Scientist: Which surface of the target does this antibody Fv cover?

Colleague: The target is a DUF1508 domain-containing protein from Methylobacterium. The Fv covers a strand near its N-terminus, the loop leading into it, and one face of a neighbouring helix. The structures are computed, and binding changes reflect how each variant's predicted interface is rated, with nothing measured.

Scientist: The target sequence is: MTNEIPHPYEIEVLPLEKPAGAYRWVLRRGGKLLERSDRPHPSEEKAWASAVKALEGDLTPTGRRR

The starting antibody is: VH: QVQLQESGPGLVKPSETLSLTCTVSGGSIFDEDIYWGWIRQPPGKGLEWIGSIFVSGSTNYNPSLKSRVTISVDTSKNQFSLKMNSMTAADTAVYYCARQFKLIKKSGEPMTLHVSFYWGQGTLVTVSS VL: QSALTQPPSVSGAPGQRVAISCTGSSANIGARNGVHWYQQLPRTAPKLLIYGNSFRRSGVPDRFSGSQSGTSASLVITGLQPEDEADYFCQSFDTSLNARVFGTGTKVTVL

The predicted pose of the binder on its target:
């Protein structure tokens, strides 16, 4: 709705301690939390792929949930 | 599912202006976090980015083309457009529209990603005298 | 033109490994802007395979992998299949030009 300044999407992938060797992700826009992983991922690569897929879902269709 | 479709003339005379439109379906062009872009490919050759537009109207153009390119949005029609002046035979190409993202990777090796996630099918534009 | 440089063609038999190089500069690949790879099948639009150097887009087989070192990047296809015959383009962002820049393209031929 109000978007006077473009803010890039930001994805961060972080290791989990439980279970060790797994990863989680956080999706933000301009520092604000939009979404986070709902399960552990077995690698950084898979966590990233999950996060990008979630981004694509939030953007398509745009504004559907808002 | 987001789909993009280019439309416009397939033939343009030298020195004239190319005008192409990209119609977006399955999603709104008013996506405030998305760039909408144009990319071209001369037959049998590589890809060249022309420019991108953000929904606010902010544009970024390939410096080599900037003097003759205008990209605009029409939110009432869910479309964005390309105008390119002073066409020459060197501008003969397939023209693609694209839905593009800017992503910041904040972990490990930080990176800024400028990625074209969705492409239209392309339209051939021939510049012929 | 400040295109990224790729070999014009590479070839391999089914099941073999092929690698495609993408050579840039400190202003693009070397500037932490990531390298993305697009597959273009004959008479079709490019499709994103790999983004951010090494991350496979959902649905892309794990026989495709990417890497980056310094000012260069590589796409590797293992277990080469007939359907992999296509043109492949790398892409990055050039900070000095403030522009997206594509590689010159590589045709992969499956023998």
């Amino acid at each position: 709705m109000t978007n006077e300044i473009p803010h890039p999407y930001e994805i961060e992938v972080l290791p989990l301690e439980k279970p060790a060797g797994a990863y989680r992700w956080v999706l933000r826009r301009g520092g604000k939390l939009l979404e986070r992983s709902d399960r552990p991922h077995p690698s950084e690569e898979k966590a990233w792929a999950s996060a990008v897929k979630a981004l694509e879902g939030d953007l398509t269709p745009t504004g559907r949930r808002r | 599912q987001v789909q993009l479709q280019e439309s416009g003339p397939g033939l343009v005379k030298p020195s004239e202006t190319l005008s192409l439109t990209c119609t977006v379906s399955g999603g709104s062009i008013f996506d405030e976090d998305i760039y909408w872009g144009w990319i071209r490919q001369p037959p049998g050759k590589g890809l060249e980015w022309i420019g991108s537009i953000f929904v606010s109207g902010s544009t970024n153009y390939n410096p080599s083309l900037k003097s003759r390119v205008t990209i605009s949005v029409d939110t009432s029609k869910n479309q964005f457009s390309l105008k390119m002046n002073s066409m020459t035979a060197a501008d003969t190409a397939v023209y693609y529209c694209a839905r593009q993202f800017k992503l910041i990777k904040k972990s490990g090796e930080p990176m800024t990603l400028h990625v074209s996630f969705y492409w239209g099918q392309g339209t051939l534009v021939t510049v012929s005298s | 033109q400040s295109a990224l440089t790729q070999p014009p063609s590479v070839s391999g038999a089914p099941g073999q490994r092929v690698a495609i190089s993408c050579t840039g500069s400190s202003a693009n690949i070397g500037a932490r802007n990531g390298v993305h790879w697009y597959q273009q099948l004959p008479r079709t639009a490019p499709k994103l395979l790999i983004y951010g150097n090494s991350f496979r887009r959902s649905g892309v087989p794990d026989r495709f992998s990417g890497s980056q070192s310094g000012t260069s990047a590589s796409l590797v296809i293992t277990g080469l299949q007939p359907e992999d015959e296509a043109d492949y383009f790398c892409q990055s962002f050039d900070t000095s030009l403030n522009a997206r820049v594509f590689g010159t393209g590589t045709k992969v031929t499956v023998l």

How do they meet?

Colleague: I mark heavy and light chain residues H: and L:, leave target residues unprefixed, and number each chain sequentially. CDR-H3 runs along the strand, making backbone hydrogen bonds with Tyr9 and Ile11. Both chains cover the helix around Trp48, Val52, Leu55 and Leu59. Each variant is built on the best design so far, the parent.

Scientist: What does L:T95R do?

Colleague: Predicted affinity stays about the same. This CDR-L3 threonine has no steady target contact, while arginine reaches Met1. A chain end is often mobile, so touching it may be worth little. The parent stays.

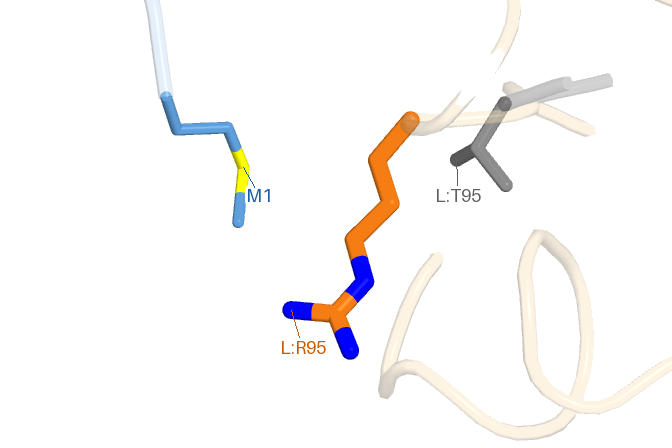
L:T95R beside target Met1, with the old side chain gray, the new one orange and the target blue. Here and below, any dashes link polar atoms that lie close in one sampled model; the text follows the consensus of the predictions, so the two can differ.

Scientist: And H:G27I with H:I104M?

Colleague: The pair is computed to be neutral and is not kept. In CDR-H1, isoleucine merely trades a glancing contact with Pro61 for one with Leu59. In CDR-H3, methionine lies against Pro8 and Glu10 just as isoleucine does, preserving the backbone bonds to Tyr9 and Ile11.

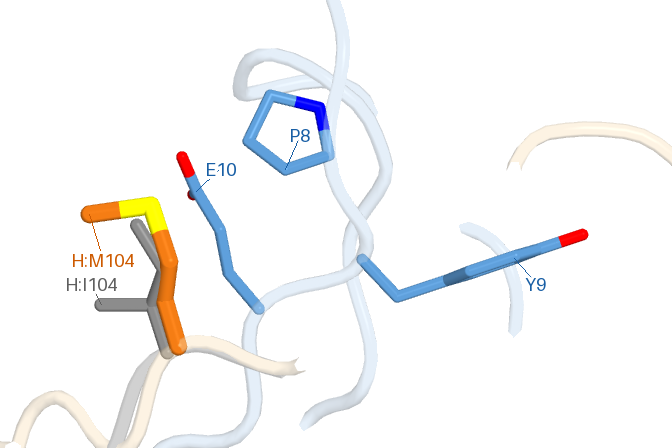
H:I104M with target Pro8, Tyr9 and Glu10.

Scientist: What about H:D31I with H:K106L?

Colleague: That variant is expected to bind much like the parent, which stays. H:Ile31 in CDR-H1 meets Leu59 more fully than the aspartate does. H:Leu106 in CDR-H3 gives up lysine's salt bridge to Glu10, but still touches Glu10 and Glu12 and bonds to the Ile11 backbone. Either the bridge matters little or the changes offset each other.

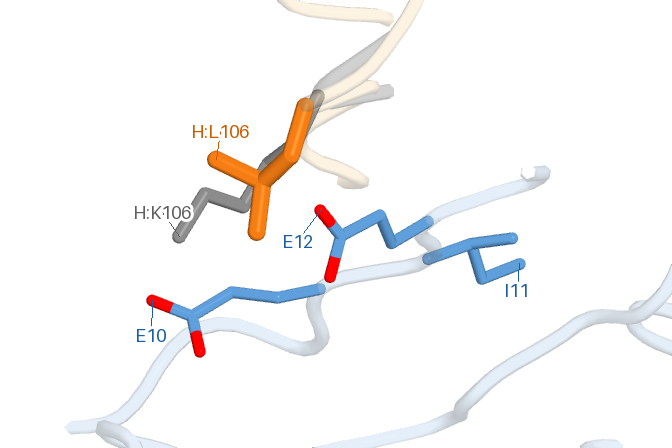
H:K106L with target Glu10, Ile11 and Glu12.

Scientist: How does L:Y51M fare?

Colleague: Predicted affinity increases greatly. Tyrosine at this framework position rests against Val52, whereas methionine reaches Trp48 as well. H:Leu113 also gains contact with Trp48, and L:Arg56 adds a backbone hydrogen bond with Glu45, although H:Arg99 loses its bond to Leu59. In this setting, a flexible side chain may let both chains settle around the helix. This becomes the parent.

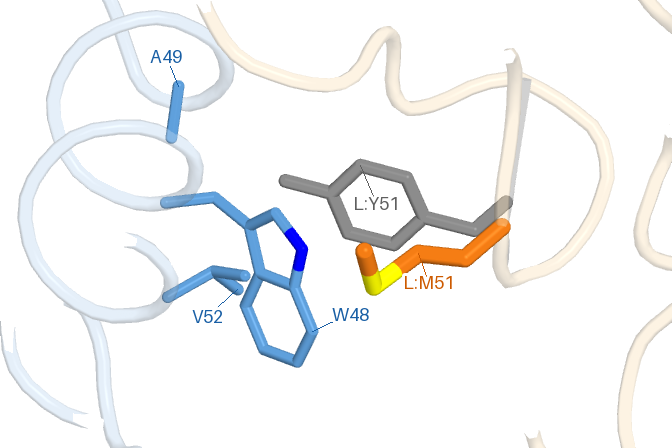
L:Y51M with target Trp48, Ala49 and Val52.

Scientist: What happens with L:F55Y and L:R57N in CDR-L2?

Colleague: Predicted binding hardly moves. Tyrosine keeps phenylalanine's contacts with Glu45 and Trp48 and adds a hydrogen bond to Glu44, but asparagine loses arginine's salt bridge to Glu56. The pose shifts, and H:Leu103 leaves Tyr9, Ile11 and Trp48. Gains and losses may cancel, and neither change is kept.

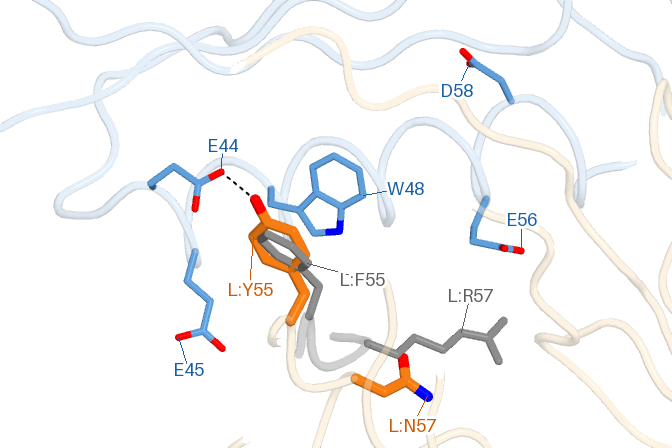
L:F55Y and L:R57N with target Glu44, Glu45, Trp48 and Glu56.

Scientist: And H:L113V with L:S58G?

Colleague: It is a much poorer predicted binder, so the parent stays. The shorter valine in CDR-H3 loses leucine's contact with Trp48. In CDR-L2, serine only grazes Ala49 and Lys53, while glycine makes a backbone hydrogen bond to Glu56. Meanwhile L:Met51 loses Trp48 and H:Phe117 loses Val52. Thinner hydrophobic cover of the helix is a plausible cause, though neither change can be blamed alone.

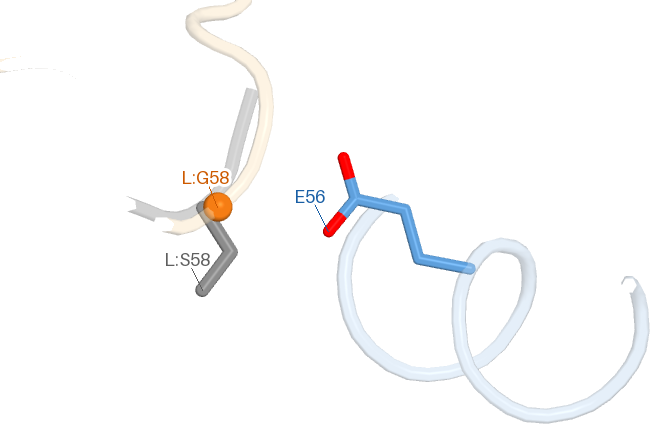
L:S58G near target Glu56, with the old binder laid onto the new pose.

Scientist: What does H:F117W do?

Colleague: Expected affinity is essentially unchanged. Phenylalanine at this CDR-H3 position contacts Val52 and Glu56; the larger tryptophan sits against Glu56 and Leu59 in a shifted pose. H:Arg99 regains its bond to Leu59, but H:Leu103 and H:Leu113 both leave Trp48. The bulk seems only to redistribute contact, and phenylalanine stays.

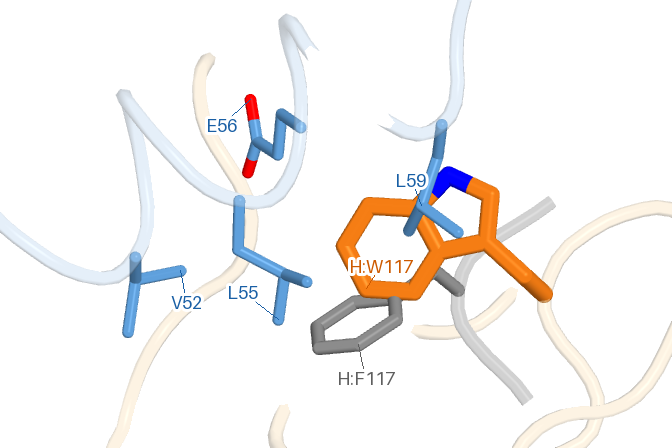
H:F117W with target Val52, Leu55, Glu56 and Leu59.

Scientist: How about H:I104T with H:S107D?

Colleague: Together they are computed to be unfavorable and are dropped. Threonine keeps the backbone bonds to the strand but loses isoleucine's contact with Pro8. Aspartate keeps serine's bond to the Val13 backbone, but loses Glu12 and brings a negative charge near Glu44. Lost packing, repulsion or both may outweigh a new salt bridge between H:Lys105 and Glu44.

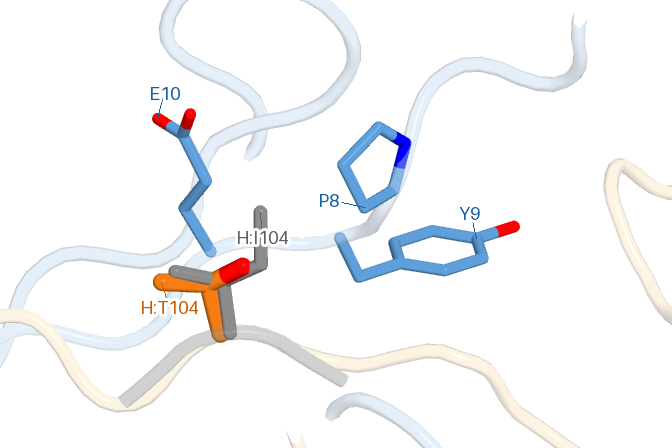
H:I104T with target Pro8, Tyr9 and Glu10.

Scientist: And L:M51I with L:R56N?

Colleague: The variant is a comparable predicted binder, and the parent stays. Isoleucine only brushes Val52, where methionine covers Val52 and Trp48, and asparagine loses arginine's salt bridge and hydrogen bond to Glu45. New bonds from H:Lys102 to the Tyr9 backbone and from H:Arg99 to the Leu59 backbone may compensate, but the contacts don't clearly explain why the losses cost so little.

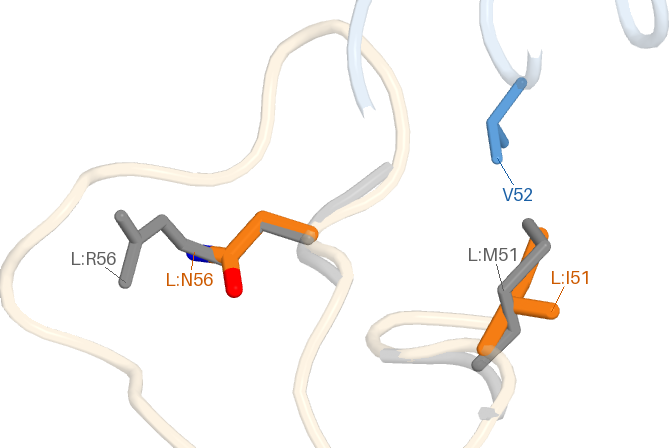
L:M51I and L:R56N with target Val52, with the old binder laid onto the new pose.

Scientist: What comes of H:L103R with H:F117V?

Colleague: Predicted affinity decreases sharply, and both are discarded. The prediction cannot place this variant reliably, so only the old contacts are informative. H:Leu103 sits among Tyr9, Ile11, Trp48 and Leu55, where strand meets helix, and H:Phe117 covers Val52 and Glu56. Burying a charge in that hydrophobic patch is probably costly, and valine would cover less helix, but their effects aren't separated.

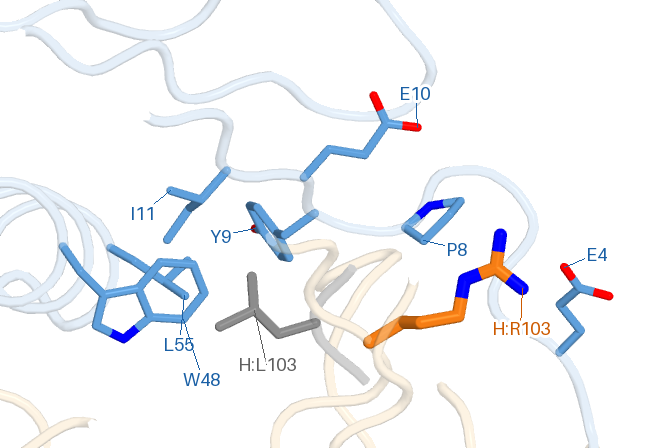
H:L103R laid onto the parent's pose, with target residues including Tyr9, Ile11, Trp48 and Leu55.

Scientist: What about H:D33G with H:K105L?

Colleague: This is expected to be a stronger binder. In CDR-H1, glycine gives up aspartate's salt bridge to Arg29 and its close contact with Ile5 and His7. In CDR-H3, leucine keeps lysine's contact with Trp48 and adds Ile11. The pose shifts, with H:Lys102 bonding to the Tyr9 backbone and H:Arg99 to that of Leu59. Leucine may suit the nonpolar patch, and glycine may give the loop room to settle; the credit is joint. Both enter the parent.

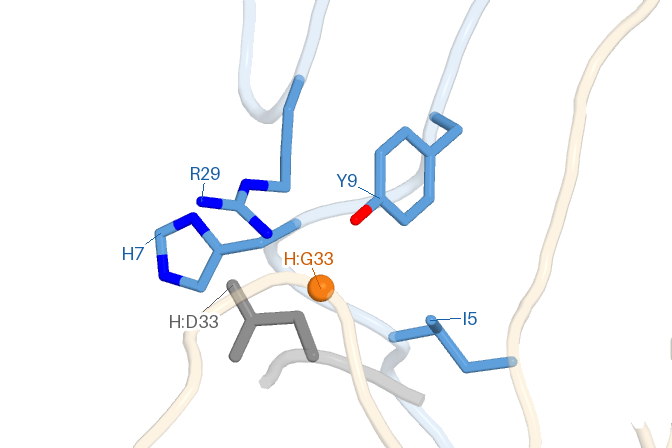
H:D33G with target Ile5, His7, Tyr9 and Arg29.

Scientist: How does H:S107K fare?

Colleague: It is computed to make little difference. In this parent, serine touches Trp48 and hydrogen-bonds to Glu44. Lysine keeps the Trp48 contact but loses the bond, forming no salt bridge despite its opposite charge. Serine stays.

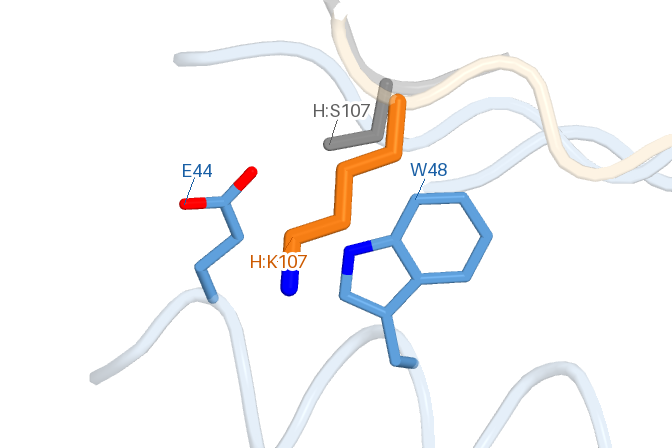
H:S107K with target Glu44 and Trp48.

Scientist: And H:D31S with H:Y35H in CDR-H1?

Colleague: Predicted affinity holds about level, so neither is kept. Neither H:Asp31 nor its serine replacement engages the target steadily, and histidine lies against Ile5 as tyrosine does. Either ring seems adequate beside this target loop.

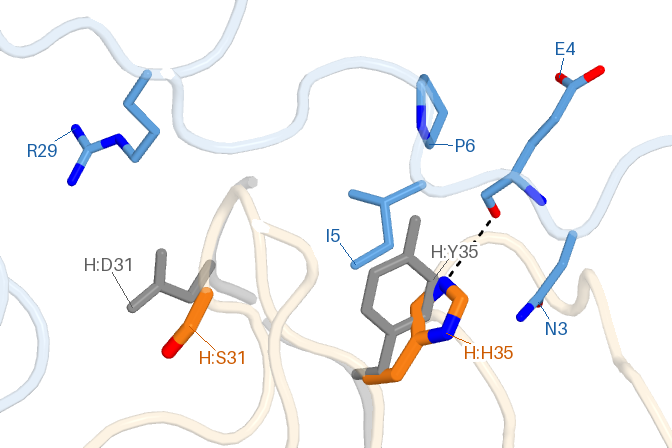
H:Y35H and H:D31S with target Asn3, Glu4, Ile5, Pro6 and Arg29.

Scientist: What do H:F54Y and L:M51Y do together?

Colleague: They give a better predicted binder, which becomes the parent. H:Tyr54 in CDR-H2 keeps phenylalanine's contact with Pro6 but loses His7. L:Met51 by now only skims Val52 and Leu55, whereas the restored tyrosine rests against Val52 and Glu56 and hydrogen-bonds to Glu56. H:Glu32 also gains a salt bridge to Arg29, and H:Lys106 a backbone bond to Val13. The pose has shifted since methionine was favored, which may explain the reversal, though H:F54Y could contribute too.

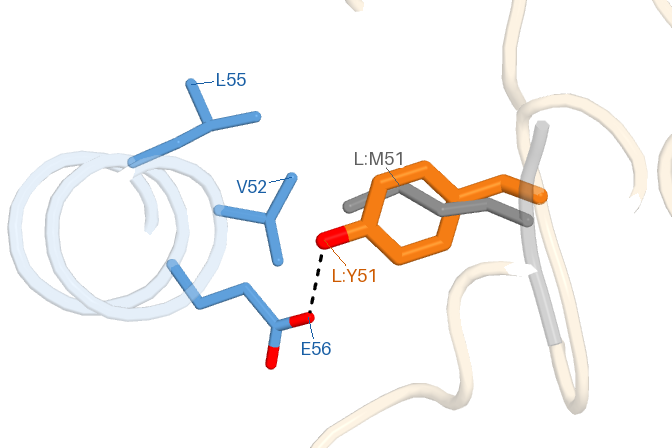
L:M51Y with target Val52, Leu55 and Glu56.

Scientist: How about H:R99L with H:Y118L?

Colleague: Modelled binding is about the same, and the parent stays. At the base of CDR-H3, H:Leu99 cannot make arginine's hydrogen bond to the Leu59 backbone and only brushes that residue. H:Leu118, like the tyrosine, makes slight contact around Thr60. L:Ser58 gains a bond to Glu56, perhaps offsetting the loss.

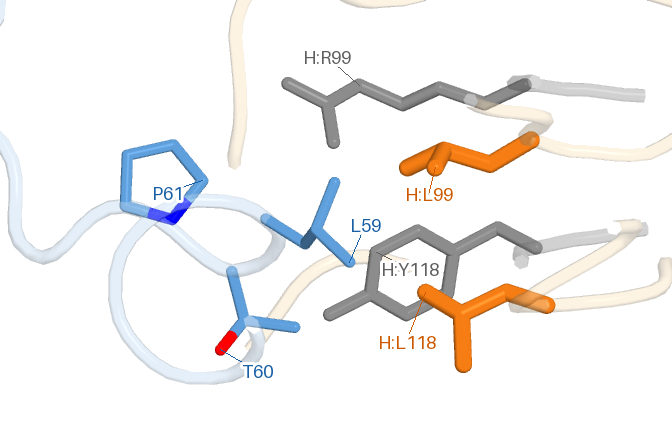
H:R99L and H:Y118L with target Leu59, Thr60 and Pro61.

Scientist: And L:Y51V with L:R100M?

Colleague: That is expected to be a far weaker binder and is not kept. Valine scarcely reaches Val52 and loses tyrosine's contact and hydrogen bond with Glu56, although L:Arg57 and L:Ser58 pick up that residue. Neither L:Arg100 nor its replacement in CDR-L3 contacts the target steadily. This points toward the valine, but an indirect effect of L:R100M remains possible, especially as the similarly branched L:Ile51 is tolerated in another setting.

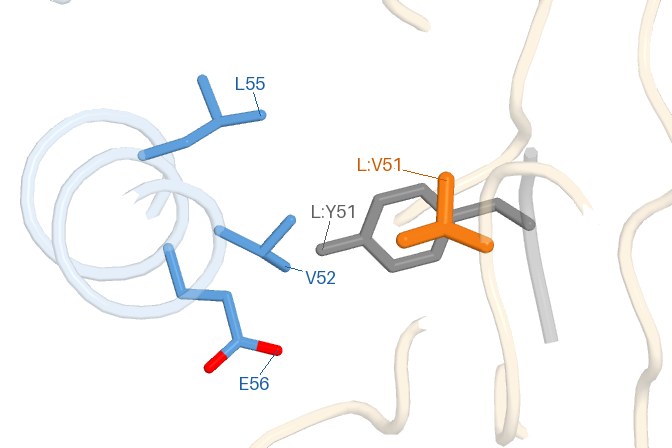
L:Y51V with target Val52, Leu55 and Glu56.

Scientist: Which design is best overall?

Colleague: The one carrying H:D33G, H:F54Y and H:K105L, with the light chain back at its starting sequence. Its predicted binding is far stronger than the start's, and its interface is modelled with confidence. Its sequence is: VH: QVQLQESGPGLVKPSETLSLTCTVSGGSIFDEGIYWGWIRQPPGKGLEWIGSIYVSGSTNYNPSLKSRVTISVDTSKNQFSLKMNSMTAADTAVYYCARQFKLILKSGEPMTLHVSFYWGQGTLVTVSS VL: QSALTQPPSVSGAPGQRVAISCTGSSANIGARNGVHWYQQLPRTAPKLLIYGNSFRRSGVPDRFSGSQSGTSASLVITGLQPEDEADYFCQSFDTSLNARVFGTGTKVTVL

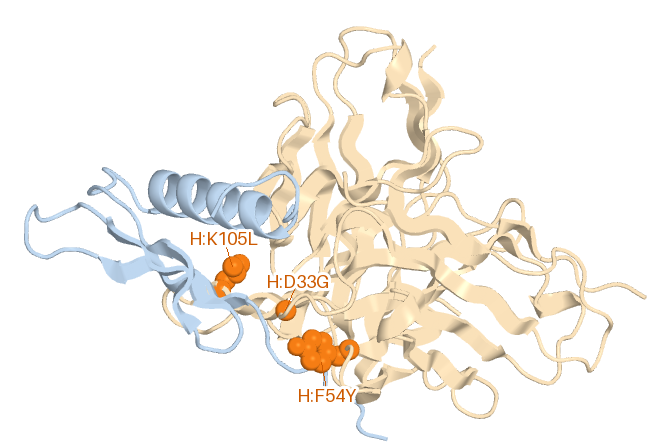
The whole final complex, with the target pale blue, the binder pale orange and side chains that differ from the start as orange spheres.

Scientist: So what does this target want from a binder?

Colleague: The predictions favor a CDR-H3 whose backbone pairs with Tyr9, Ile11 and Val13 through H:Lys102, H:Ile104 and H:Lys106, with isoleucine or methionine at H:104 covering Pro8. Around that pairing they favor sizeable hydrophobic side chains: H:Phe101, H:Leu103, H:Leu105 and H:Phe117 cover the helix from Trp48 to Leu59, helped by L:Phe55. Glycine at H:33, beside His7, is favored in combination with H:Leu105. The preference at L:51, facing Val52, depends on context: methionine in the starting design, and tyrosine bonded to Glu56 in the final one, alongside H:Tyr54.

The warnings come from paired changes, so they are less certain. The predictions argue against a charge at H:103, against an acidic residue near Glu44, and against shrinking H:Ile104, H:Leu113, H:Phe117 or L:Tyr51. Extra contact at the rim, as with Met1, brings little predicted benefit.